# Designing a minibinder against a Flavobacteriia nitroreductase

The target is a putative NAD(P)H nitroreductase from Flavobacteriia.

Target sequence: MQTLLQKIQQRRSIFPKDYTGDAVSSEHMDQILEAARWAPTHKKTQPWKYKVFQGNGLKQLGDFMTAQFVKDSGKAESFKSRKLAEKMQQSSAVVLIFLNRQIKESLPEWEEVAAVSMSVQNMWLTAHDLGYGCYWSSPKSFAKMQEFEAIDLESNDQFLGFLYIGTVDSQPEELPKRKSVEEFVQFIN

Starting binder, the first baseline: GVPLEELFDQATEEDLDKFVRDNIDLFRAKYPDDMAAIMAAHGAGPGIPADELTEEIIFAILFFLYDNRDDDFEQIMNDWVARQ

All structures and binding changes described here are computed predictions, and none has been checked by measurement.

## 1. What does F to I at position 59 do?

Result: The variant is a far better predicted binder and becomes the baseline.

In the binder's helix 4, F59 rests against target S78, while the smaller isoleucine only grazes S78 and F79. Elsewhere, binder D70 gains a salt bridge to target K17, and binder D9 trades its bonds with target K80 and K87 for packing against S137 and S138. The bulky ring may have hindered the binder's overall seating.

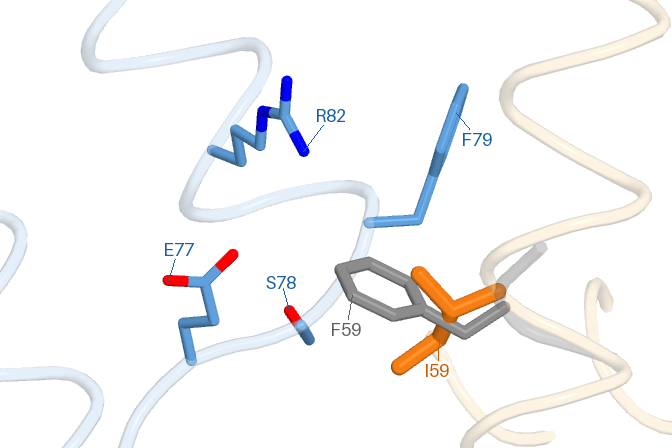
F to I at position 59, with the old side chain gray, the new one orange, and target E77, S78, F79 and R82 blue. The close-ups each come from a single predicted structure, whose polar contacts are dashed; the text follows the consensus of the predictions, so the two can differ.

## 2. What about P to M at position 3 and E to F at position 5?

Result: The pair is computed to be strongly unfavorable and is dropped.

In the baseline, both binder residues touch target F15, and E5 also meets target Y135 and forms a salt bridge with K87. Phenylalanine cannot pair with a charge, and methionine lacks proline's rigidity. Either could matter, but the variant cannot be placed reliably on the target.

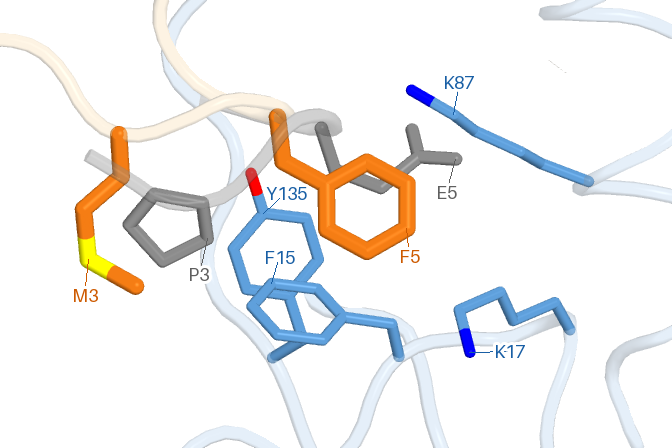
E to F at position 5 and P to M at position 3, with target F15, K17, K87 and Y135.

## 3. How do E to Q at position 5, Q to F at position 10 and L to F at position 62 fare?

Result: They make a much poorer predicted binder, so the baseline stays.

The substitutions neutralize the partner of target K87, put a ring where glutamine brushes target S138 and K140, and enlarge a side chain lying against target F79. The modelled pose is too uncertain to show which matters.

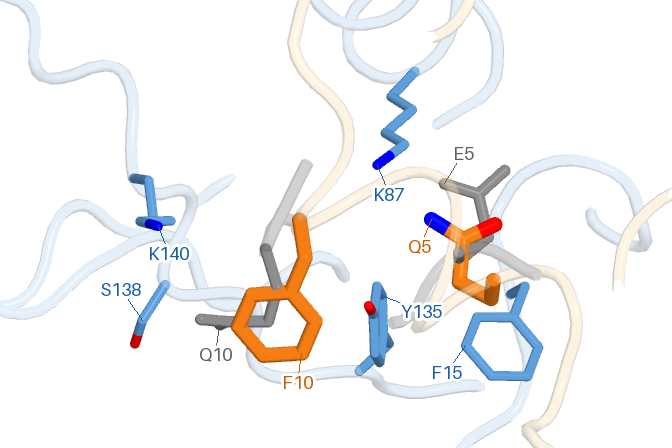
E to Q at position 5 and Q to F at position 10, with target F15, K87, S138 and K140.

## 4. What happens with E to W at position 5, D to Y at position 9 and Q to W at position 10?

Result: This set is computed to be highly unfavorable and is not kept.

In helix 1, binder D9 hydrogen-bonds to target Y135 and S137. Large aromatic side chains plausibly crowd this polar site, though no dependable pose emerges to confirm it.

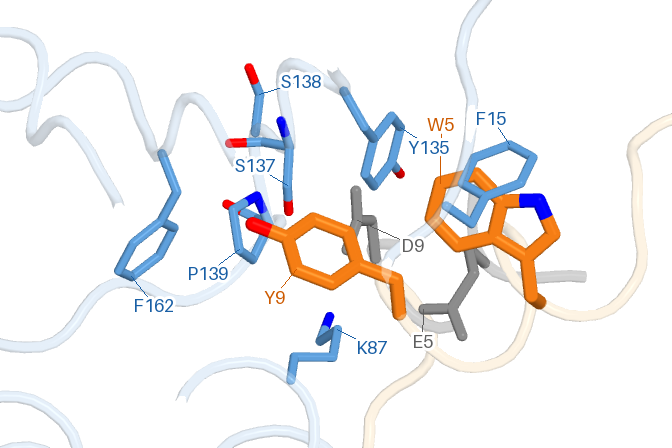
D to Y at position 9 and E to W at position 5, laid onto the baseline pose near target F15, K87, Y135 and S137.

## 5. What follows from D to G at position 9 and L to F at position 62?

Result: The variant is a far poorer predicted binder, and the baseline holds.

Glycine has no side chain to hydrogen-bond with target Y135 and S137, while binder F62 still meets target F79. The binder shifts, and its P3 and E5 lose hold of target F15 and K87, respectively. This suggests that D9 anchors helix 1, although its effect is not isolated.

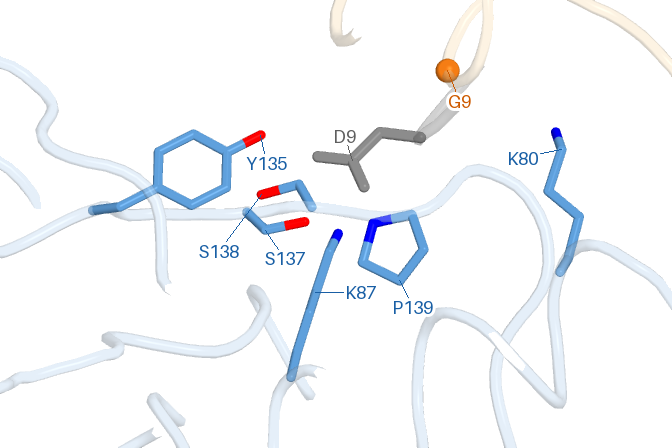
D to G at position 9, with target K80, K87, Y135 and S137.

## 6. What about F to L at position 8, E to D at position 55 and I to D at position 59?

Result: The combination is computed to be strongly favorable, and all three substitutions join the baseline.

Binder L8 keeps the contacts with target F79 and K80, and binder D55 keeps the salt bridge to target K75. Binder D59 sits more closely against target S78 and F79 than isoleucine does, and hydrogen-bonds to the F79 backbone. F79 begins a helix, where exposed backbone NH groups typically suit aspartate. That is a plausible contribution, but the credit belongs to the set.

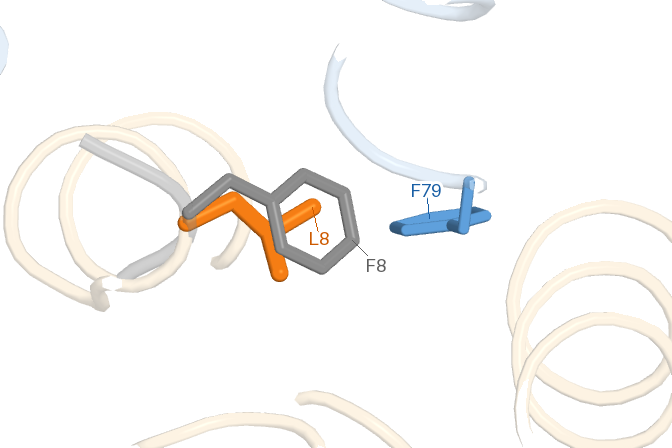
F to L at position 8, with target F79.

## 7. How do E to D at position 5, A to V at position 11 and D to T at position 59 fare?

Result: This is a much poorer predicted binder and is set aside.

Binder D5 stays on target F15 and adds a salt bridge to K17, while binder V11 preserves a backbone hydrogen bond to target K80. Binder T59, however, loses the hydrogen bond to target F79 and scarcely reaches it, making it the likeliest cause.

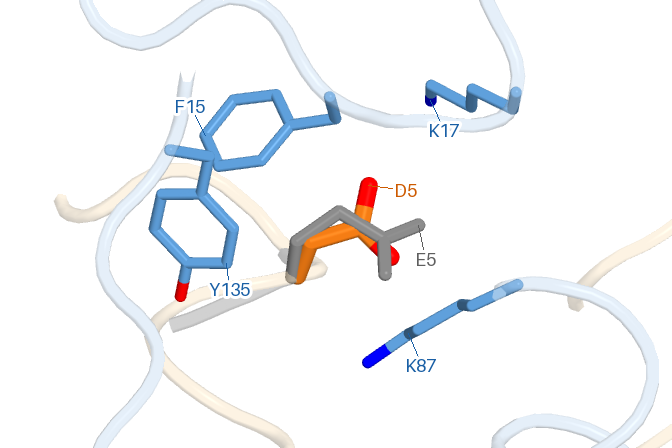
E to D at position 5, with target F15, K17, K87 and Y135.

## 8. What do T to H at position 12 and D to W at position 67 do?

Result: Together they are computed to be highly unfavorable, and neither is kept.

Binder position 12 touches target K140 either way. Tryptophan reaches target K17 and E86 but gives up the salt bridge to K83. Farther away, binder L8, E13 and D55 lose bonds to target K80, S78 and K75, respectively. The new contacts apparently do not repay these losses.

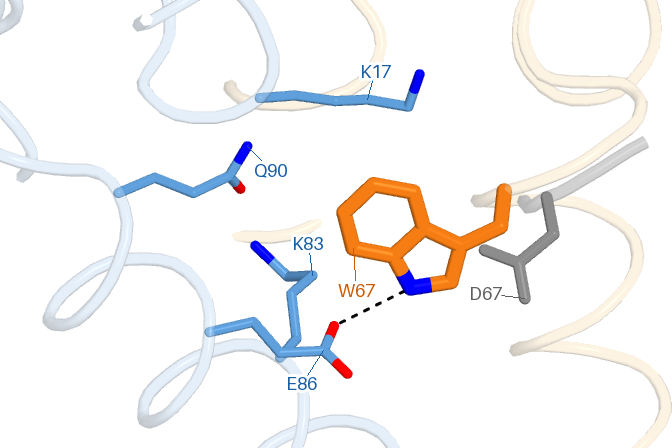
D to W at position 67, with target K17, K83, E86 and Q90.

## 9. What happens with D to Q at position 59?

Result: This substitution alone gives a far poorer predicted binder, so D59 stays.

Glutamine still touches target S78 and hydrogen-bonds to the F79 backbone, but no longer packs against F79. The hydrogen bond therefore seems insufficient by itself. Aspartate's short reach, its negative charge beside a lysine-rich helix, or both probably matter.

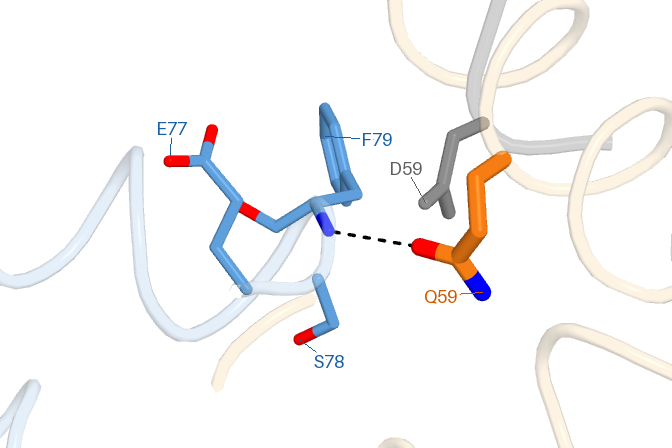
D to Q at position 59, with target E77, S78 and F79.

## 10. What about E to L at position 5 and E to V at position 13?

Result: The change is computed to be strongly unfavorable, leaving the baseline in place.

Leucine maintains the contact with target F15. Valine, in helix 2, touches target F69 and K75 but cannot make glutamate's hydrogen bond to S78, and binder L16 loses contact with target F79. Removing acids may also be costly against such a positively charged surface.

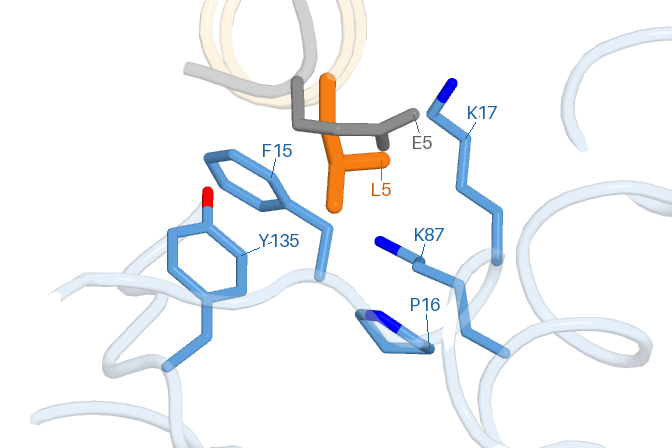
E to L at position 5, with target F15, K17, K87 and Y135.

## 11. What follows from D to H at position 59, L to Q at position 62 and Y to Q at position 66?

Result: A much poorer predicted binder emerges, and it is not carried forward.

Histidine leaves target S78 and F79 for K75. Both glutamines retain the original contacts, but their polar amides are probably worse partners for the ring of target F79 than leucine and tyrosine are.

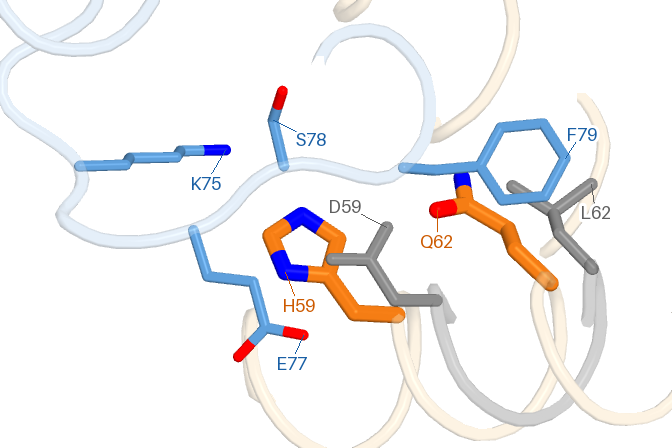
D to H at position 59 and L to Q at position 62, with target K75, S78 and F79.

## 12. How do E to G at position 6, L to H at position 62 and F to I at position 63 fare?

Result: They are computed to be highly unfavorable, and the baseline is unchanged.

Binder E6 normally lies against target F15 and Y135, while binder L62 and F63 help cover target F79. The substitutions could weaken both patches, but without a trustworthy pose that remains conjecture.

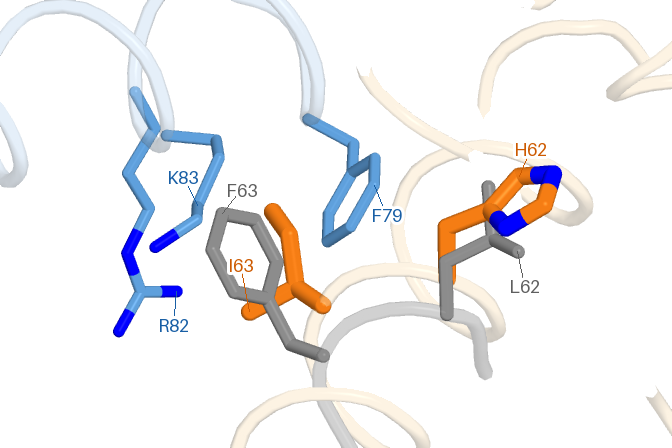
F to I at position 63 and L to H at position 62, with target F79, R82 and K83.

## 13. What do D to E at position 22 and D to Y at position 70 do?

Result: The variant is a better predicted binder, and both substitutions enter the baseline.

Neither aspartate makes a lasting target contact in the previous baseline, and binder E22 makes none either. Binder Y70, in helix 5, settles against target K17. An aromatic ring can pack well along a lysine's hydrocarbon stem, so tyrosine is the likelier contributor, though it is not tested alone.

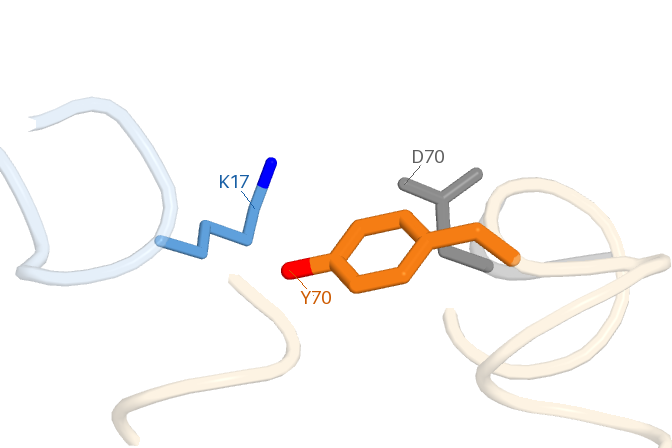
D to Y at position 70, with target K17.

## 14. What happens with E to Y at position 5?

Result: The substitution is computed to be unfavorable, so E5 stays.

Glutamate touches target F15 and K17, and tyrosine extends this to P16, K87 and Y135. Meanwhile, target K75 switches its salt bridge from binder D55 to binder E13. The contacts do not readily explain the outcome; the lost negative charge may outweigh the extra packing.

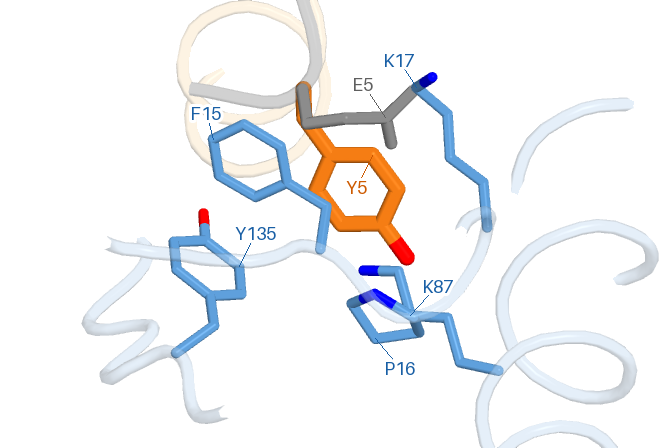
E to Y at position 5, with target F15, P16, K17, K87 and Y135.

## 15. What does F to E at position 63 do?

Result: It yields a poorer predicted binder, and F63 is retained.

Phenylalanine lies against target F79, R82 and K83. Glutamate forms salt bridges with the latter two, but abandons F79 and approaches the like-charged target E86. Lost packing and repulsion probably cost more than the charge pairs return.

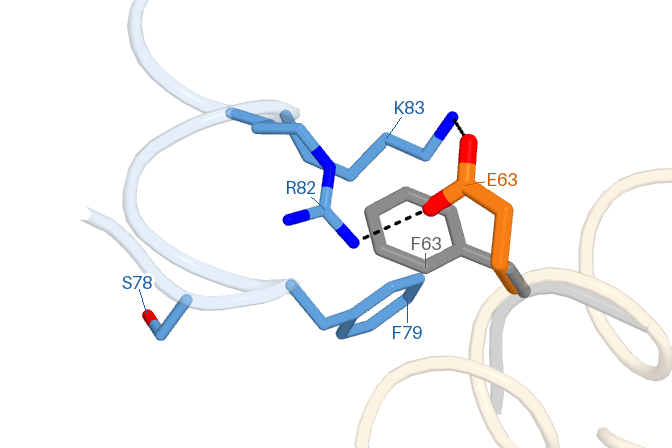
F to E at position 63, with target S78, F79, R82 and K83.

## What does this target want from a binder?

The best design is variant 13, a far better predicted binder than the start. It carries L8, E22, D55, D59 and Y70.

Final sequence: GVPLEELLDQATEEDLDKFVRENIDLFRAKYPDDMAAIMAAHGAGPGIPADELTDEIIDAILFFLYDNRYDDFEQIMNDWVARQ

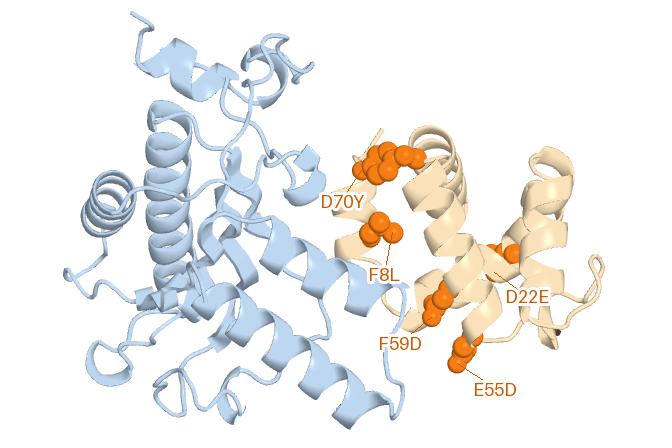
The final complex, with the target pale blue, the binder pale orange and side chains that differ from the start as orange spheres.

The predictions favor nonpolar or aromatic side chains around target F79, supplied by binder L8, L16, L62, F63 and Y66. Around that patch they favor well-placed acids: binder D59 at the target F79 backbone, D9 at target K87, Y135 and S137, E13 at target S78, D55 at target K75 and D67 at target K83. At the edge, binder P3, E5 and E6 cover target F15, and binder Y70 meets target K17.

Single substitutions give the clearest warnings: avoid phenylalanine or glutamine at binder position 59, glutamate at 63 and tyrosine at 5. Combined variants argue more tentatively against loading helix 1 with aromatics or removing interface acids. Extra contacts alone do not make a better predicted binder, as size and charge also need to suit the site.